# A minibinder against YjbR, replacement by replacement

The binder covers a patch of the YjbR protein from Mycobacteriales where helices, strands and loops meet, presenting aromatic rings alongside positively charged side chains. It is a helical minibinder of 79 residues. Every structure and effect on binding here is computed, not measured.

Target: MNSSETPDDSPTRTPSFDDIAGRVRELCLVHPEVREEQAWVGLRWCVGTKTFAHVLDIVDGHPPAYATAADTDGPTSVLMFRSGGDELEALRHAGAPFFATSWRRDEIGLMLGHETDWDEVAELLTESYLLRAPQRLRGGGQ

Starting binder: SELERLIRELYALRRRPGADPREVRALARRVEAAAKREGTPEAADKVIKVQAAFLSFLAAVEDRAEREEDEREERGERQ

Predicted complex (target, then binder):
């Protein structure tokens, strides 16, 4: 087993960034007109010009803004997504593994790991997509 | 140095009204590439700090571009 990734002590307990990004990709690409692109850090998924999902790693306190927002030096993968209404207010106050950012009120982060509830992630990403998608895709493309 | 010049250009772009998010991202990538060419821990640290300094700026520029797209789409849907 010659892997470019080096898990801490067990491949089955700490998923790699590539594994996490692949799962997020699958959940994003079920929606119409989604594009994947490289972000400054990590990967993002867009509908049109609007980002609705962004996945990145925090390692050794970097990037500092994300490490501060998540209150961790890592290593951890995080999913950034958009939320609204009552759900946004609940998520802003939920505490770890969720976190808010100082740069966008409607952007929430979620730390991803072996205990991640991927059904919950799918629901959050669907809502984020619907918030960002043009109306024509919300009525006929679900 | 090339890295320092590019960082100054990125800060200058932050002060310019109506900055294009694609231009901001392209210049940020050039900053990252220049830091990799230097290959020192100090250069890498500069890139990370520049990214942190620009998150609110990038968000504001992107939000503006999205509002302009929404306005164009609403006009197209009504026409």
């Amino acid at each position: 087993m010659n892997s470019s990734e080096t898990p801490d002590d067990s491949p089955t307990r700490t998923p790699s960034f590539d594994d996490i990004a692949g799962r997020v990709r699958e959940l994003c690409l079920v929606h119409p007109e989604v594009r994947e692109e490289q972000a400054w850090v990590g990967l993002r998924w867009c509908v049109g010009t609007k980002t609705f999902a962004h996945v990145l790693d925090i390692v050794d306190g970097h990037p500092p803004a994300y490490a501060t927002a998540a209150d961790t030096d890592g290593p951890t993968s995080v999913l950034m997504f958009r939320s609204g209404g009552d759900e946004l207010e609940a998520l802003r106050h939920a505490g770890a593994p969720f976190f808010a950012t100082s740069w966008r009120r409607d952007e929430i982060g979620l730390m991803l790991g072996h205990e991640t509830d991927w059904d919950e992630v799918a629901e959050l990403l669907t809502e984020s997509y619907l918030l960002r998608a043009p109306q024509r895709l919300r009525g006929g493309g679900q | 140095s090339e890295l320092e010049r590019l960082i100054r250009e990125l800060y200058a772009l932050r002060r310019r009204p109506g900055a294009d998010p694609r231009e901001v991202r392209a210049l940020a990538r050039r900053v990252e590439a220049a830091a990799k060419r230097e290959g020192t821990p100090e250069a890498a640290d500069k890139v990370i700090k520049v990214q942190a300094a620009f998150l609110s700026f990038l968000a504001a520029v992107e939000d503006r571009a999205e509002r302009e797209e929404d306005e164009r789409e609403e006009r197209g849907e009504r026409q």

Initially, binder helix 3 makes most of the contacts. Its Ile48, Gln51, Leu55 and Leu58 cover a region including target Trp40, Pro64, Tyr66 and Trp103, while its acidic residues pair with target Lys50, Arg104 and Arg132.

## Trial 1

What happens to binding when the binder carries L55Q?

It is predicted to stay level with the start, which remains the best design so far. In helix 3, glutamine keeps leucine's contacts with target Tyr66 and Trp103, reaches Ala65 and hydrogen-bonds to Tyr66. That bond may offset the cost of burying a polar group.

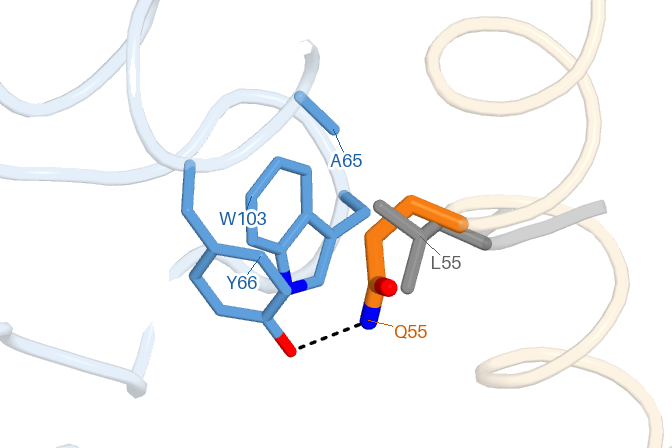
L55Q beside target Ala65, Tyr66 and Trp103, with the old side chain gray, the new one orange and target residues blue. In every panel, a dashed line is a polar contact in that particular model; the text counts only contacts that most of the models share.

## Trial 2

Do A28V, E32V and A59E together weaken or strengthen binding?

They are predicted to weaken it. In binder helix 2, Ala28 rests on target Trp40 and Glu32 grazes it; in helix 3, Ala59 lies against target Arg104. The variant cannot be placed reliably, so crowding by the larger side chains at 28 or 59 is only a possibility.

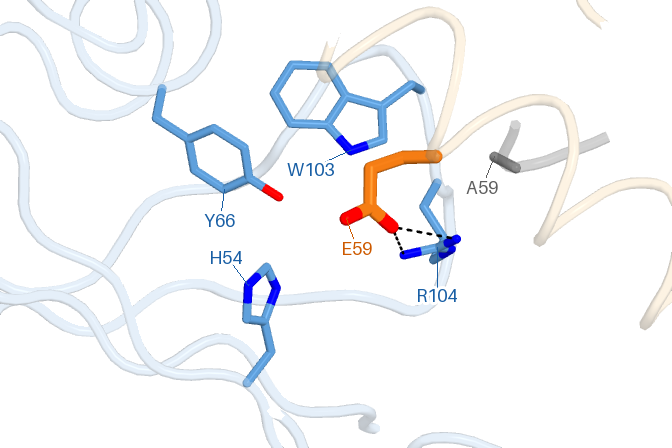
A59E with target His54, Tyr66, Trp103 and Arg104.

## Trial 3

Is the variant with V50F, Q51L and D70Y an improvement?

No, it is a predicted step backward, with no dependable binding position. Before these helix 3 replacements, Val50 skims target Trp40, Gln51 leans on that ring and Asp70 pairs with target Lys50. Added bulk, lost polarity or lost charge could each matter.

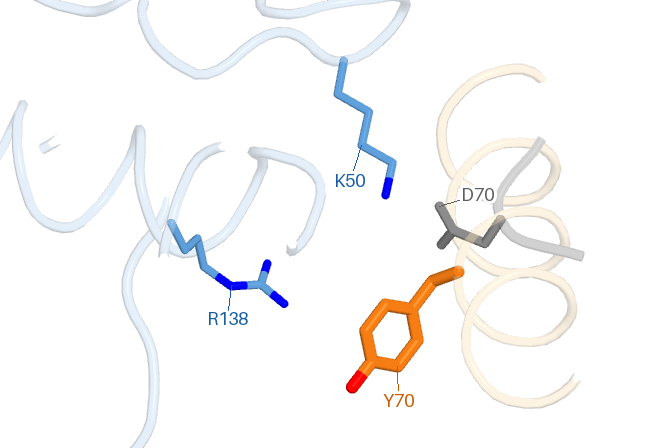
D70Y laid onto the earlier design's pose, with target Lys50 and Arg138.

## Trial 4

Are A52Q, E62D and D70N together favourable or unfavourable for binding?

Unfavourable, in the prediction, and the binder's placement becomes uncertain. In helix 3, Ala52 has no lasting target contact, while Glu62 and Asp70 form salt bridges to target Arg104 and Lys50. Shortening one acid and neutralising the other plausibly undermines both pairs.

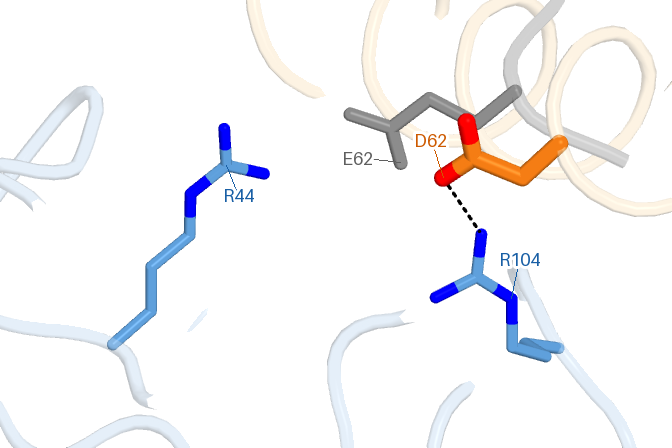
E62D with target Arg44 and Arg104.

## Trial 5

What does D70Y alone do to affinity?

It reduces predicted affinity and leaves the pose in doubt. Tyrosine cannot supply the charge that binder Asp70 offers target Lys50, which suggests that this salt bridge helps anchor helix 3. Its loss may also have contributed in trials 3 and 4.

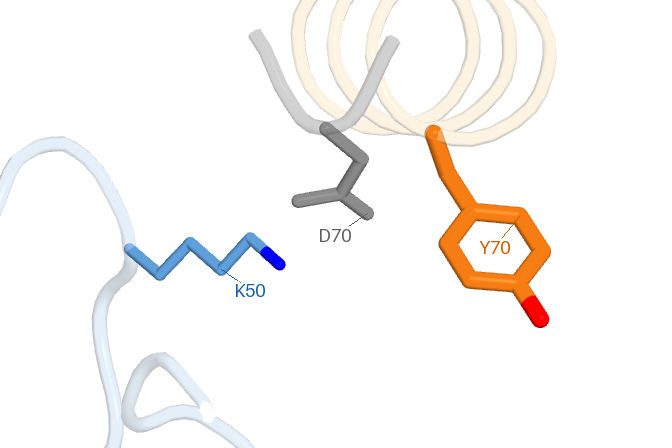
D70Y laid onto the earlier design's pose, with target Lys50.

## Trial 6

Suppose the binder takes Y11N and R64Q. Would that be an upgrade?

Yes, a large predicted upgrade, and both replacements are carried forward. Neither position, in helices 1 and 3 respectively, touches the target steadily before or after, yet the binder shifts. Its Ile48 reaches target Thr68, and its Gln51 meets target Pro64 and hydrogen-bonds to the Ala65 backbone. Binder Ala28 leaves target Trp40, and binder Arg25 no longer sits near the like charge of target Arg44. The new bond and reduced repulsion may explain the gain, though neither replacement can be credited alone.

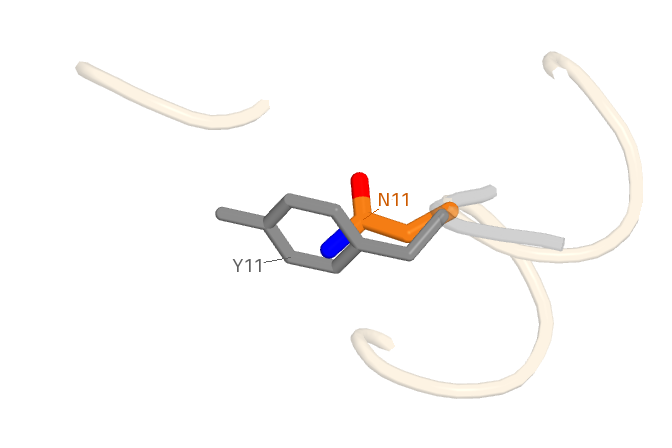
Y11N with the old binder laid onto the new pose and no target residue close enough to draw.

## Trial 7

What happens to binding when this new best design carries L55Q?

Predicted binding deteriorates sharply. Binder Leu55 now touches target Trp40 as well as Tyr66 and Trp103. Glutamine trades Trp40 for Ala65 and, unlike in trial 1, makes no hydrogen bond to Tyr66, so its polarity may go uncompensated. Binder Ile48 also loses target Thr68, binder Ala52 loses target Trp103, and the bond to the target's Ala65 backbone disappears.

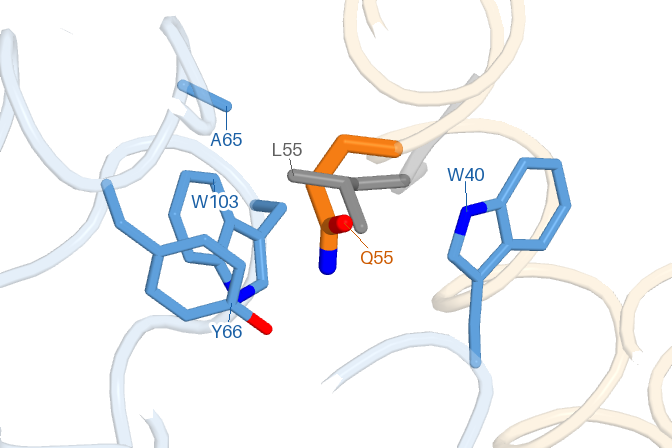
L55Q with target Trp40, Ala65, Tyr66 and Trp103.

## Trial 8

Does L58F weaken or strengthen binding?

It greatly weakens modelled binding. Leu58 in helix 3 sits against target Trp40, whereas phenylalanine leaves that ring and only brushes target Arg104. Binder Ala52 also loses target Trp103. The larger, flat side chain probably fits poorly here.

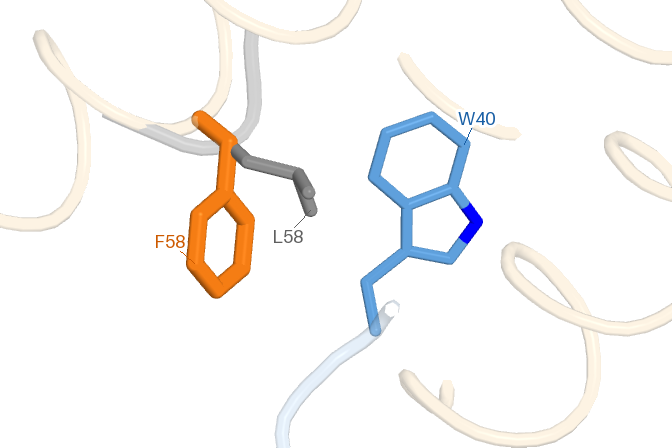
L58F with target Trp40.

## Trial 9

Is the L10F variant an improvement over the best design so far?

Yes, it is a predicted improvement, and it is kept. Neither leucine nor phenylalanine at this helix 1 position holds a steady target contact, so the interface does not explain the result. An effect on the binder's own packing is possible.

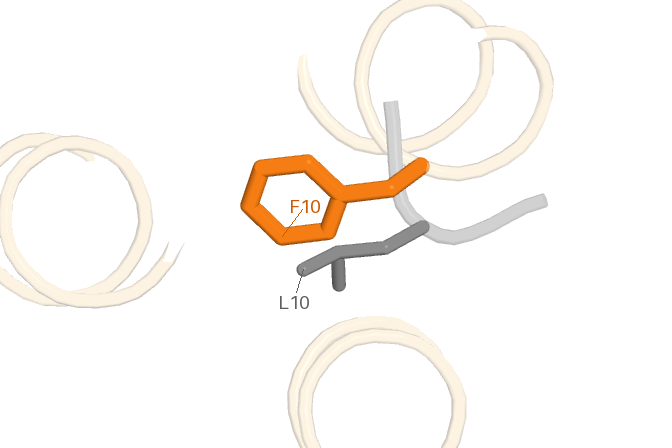
L10F, with no target residue close enough to draw.

## Trial 10

Is the pair I48L and E69H favourable or unfavourable?

It is computed to be unfavourable. In helix 3, Leu48 keeps isoleucine's contacts with target Pro64 and Thr68 and adds Ala65. Binder His69 still touches target Thr49, but loses glutamate's contact with target Gly48 and its hydrogen bonds to Thr49's side chain and backbone. Binder Ala52 loses target Trp103 too. Either replacement could be responsible.

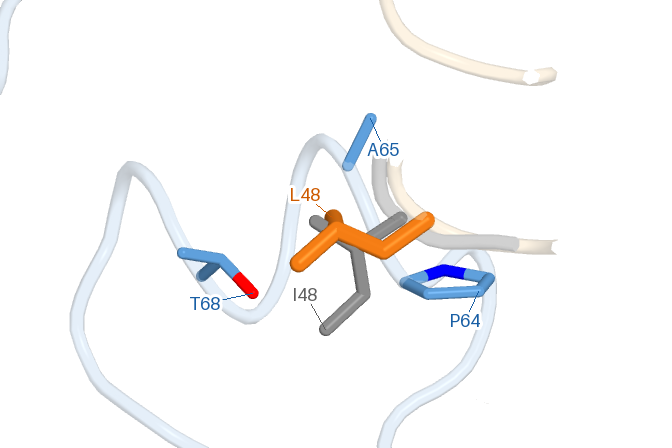
I48L with target Pro64, Ala65 and Thr68.

## Trial 11

What does L55I do to affinity?

It leaves expected affinity about the same and is not kept. Like leucine, isoleucine touches target Trp40, Tyr66 and Trp103, while binder Glu66 gains contact with target Thr49. These rings seem to accept either branching pattern in a hydrophobic side chain of this size.

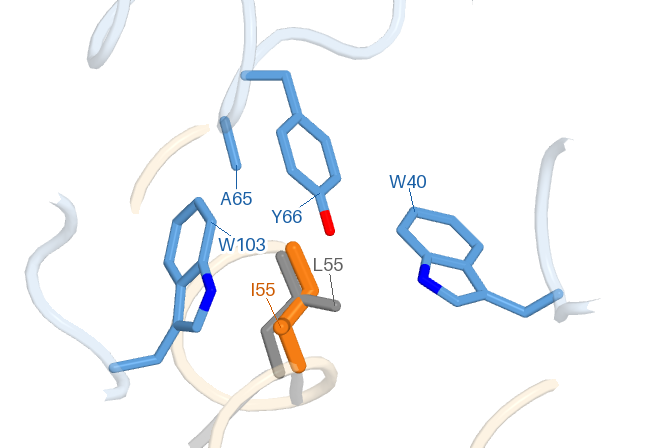
L55I with target Trp40, Ala65, Tyr66 and Trp103.

## Trial 12

Suppose R29Q, Q51S and L55Q go in together. Would that be an upgrade?

Yes, predicted binding improves, and all three are carried forward. Binder position 29, in helix 2, makes no steady target contact either way. Binder Ser51 preserves the hydrogen bond to the target's Ala65 backbone, exchanging contacts with target Trp40 and Pro63 for Pro64. Binder Gln55 leaves Trp40, stays against target Tyr66 and Trp103, and hydrogen-bonds to Tyr66.

Meanwhile, target Trp40 loses binder Phe54 and gains Pro21 and Arg22 of helix 2, and target Pro64 passes from binder Ile48 to Val47. The smaller serine may let Gln55 form the bond it lacks in trial 7, although no variant isolates that effect.

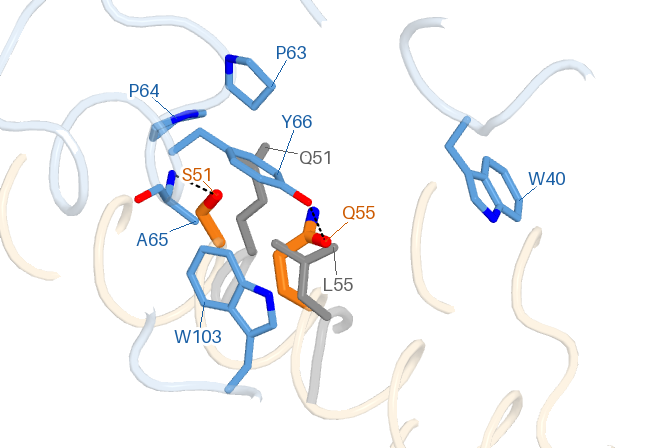
Q51S and L55Q with target Trp40, Pro63, Pro64, Ala65, Tyr66 and Trp103.

## Trial 13

What happens to binding with E62H and D70L?

It is predicted to deteriorate greatly, and no reliable pose emerges. In the best design so far, binder Glu62 pairs with target Arg44 and Arg104, and binder Asp70 with target Lys50. Removing both helix 3 acids probably deprives these positive groups of important partners.

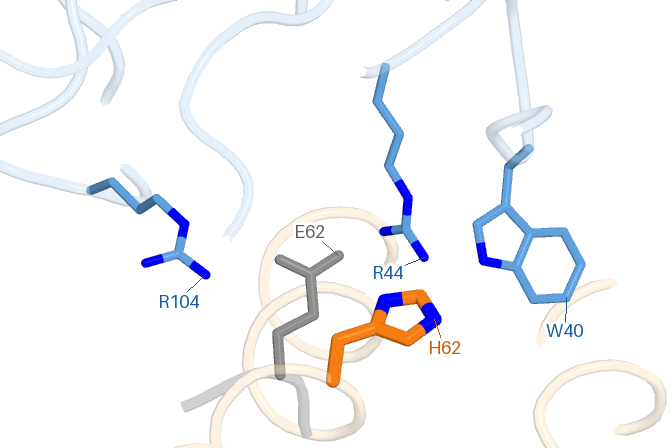
E62H laid onto the earlier design's pose, with target Trp40, Arg44 and Arg104.

## Trial 14

Do R25I and S51I weaken or strengthen binding?

They weaken computed binding severely, leaving the placement unresolved. Beforehand, Arg25 in binder helix 2 lies on target Trp40, and binder Ser51 nestles against target Pro64 and Ala65. Isoleucine's side chain cannot make serine's hydrogen bond to Ala65, and at 25 it may suit the ring poorly; the effects cannot be separated.

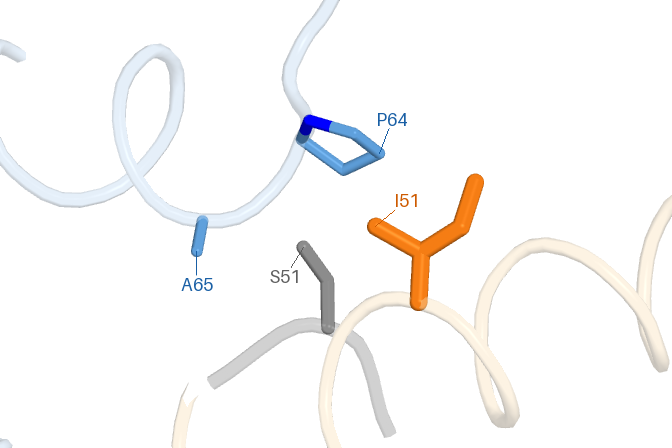
S51I with target Pro64 and Ala65.

## Trial 15

Is the variant with L58I and E69Y an improvement over the best design so far?

No, it is predicted to be on par, and neither replacement is kept. In helix 3, Ile58 maintains the contact with target Trp40, and Tyr69 that with target Thr49. Binder Glu69 no longer hydrogen-bonds to Thr49 in the best design so far, which may make it easier to replace.

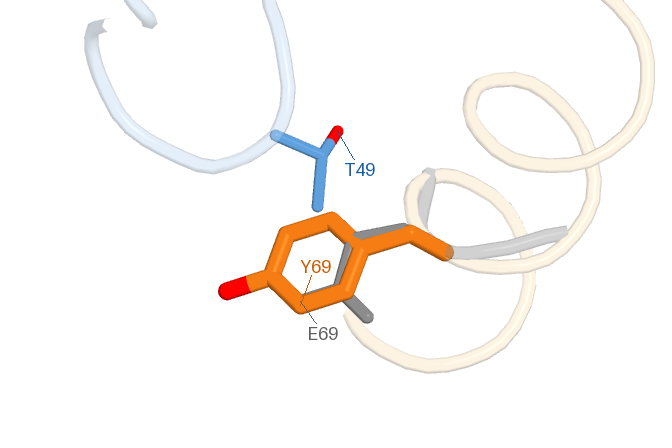
E69Y with target Thr49.

## Trial 16

Is R25F favourable or unfavourable for binding?

Neither; it looks neutral in the prediction and is not kept. Phenylalanine in helix 2 covers target Trp40 as arginine does, and binder Phe54 regains contact with that ring. Both side chains end in flat groups, so shape may matter more than charge here.

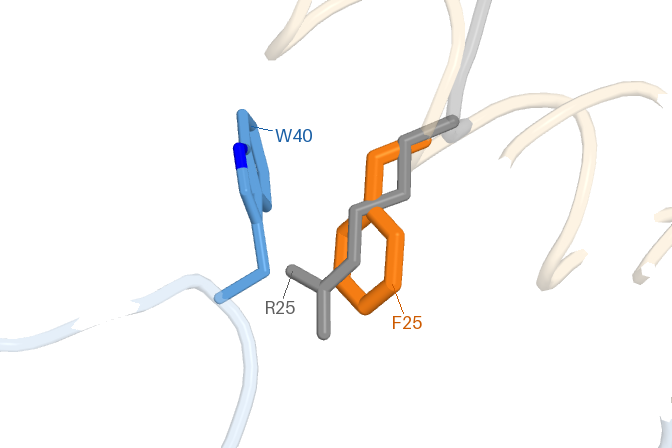
R25F with target Trp40.

## The final design

The best design overall comes from trial 12. It carries L10F, Y11N, R29Q, Q51S, L55Q and R64Q, and is predicted to bind far better than the start, with a confidently modelled interface.

Final binder: SELERLIREFNALRRRPGADPREVRALAQRVEAAAKREGTPEAADKVIKVSAAFQSFLAAVEDQAEREEDEREERGERQ

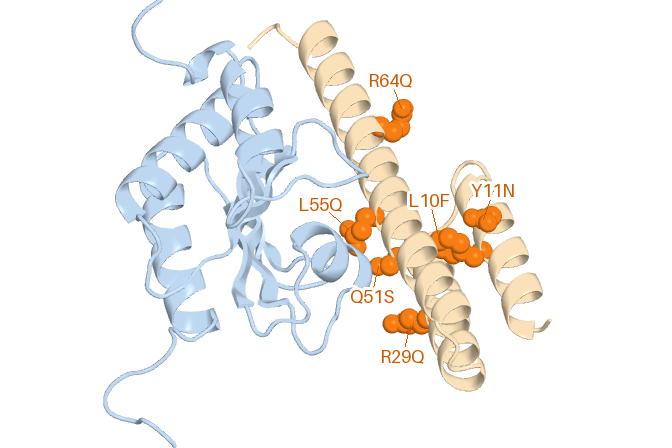
The final complex, with the target pale blue, the binder pale orange and side chains that differ from the start as orange spheres.

## What this target wants

The predictions favour acids along binder helix 3: Glu62 facing target Arg44 and Arg104, Asp63 facing Arg104, Glu66 facing Arg132 and Asp70 facing Lys50. Every variant lacking Asp70 fares worse, and it is the only one of these acids replaced alone.

Against target Trp40, they favour leucine or isoleucine at binder position 58 and accept arginine or phenylalanine at 25. Binder position 51 suits a hydrogen-bond donor to the target's Ala65 backbone. Binder position 55, against target Tyr66 and Trp103, suits leucine or isoleucine, or glutamine where it can bond to Tyr66. Positions without target contacts also influence predicted binding.

The predictions argue against removing the acids at binder positions 62 and 70, placing phenylalanine at 58, or leaving glutamine at 55 without a bonding partner. Hydrophobic replacements at 51 also look unpromising, though they appear only in combinations.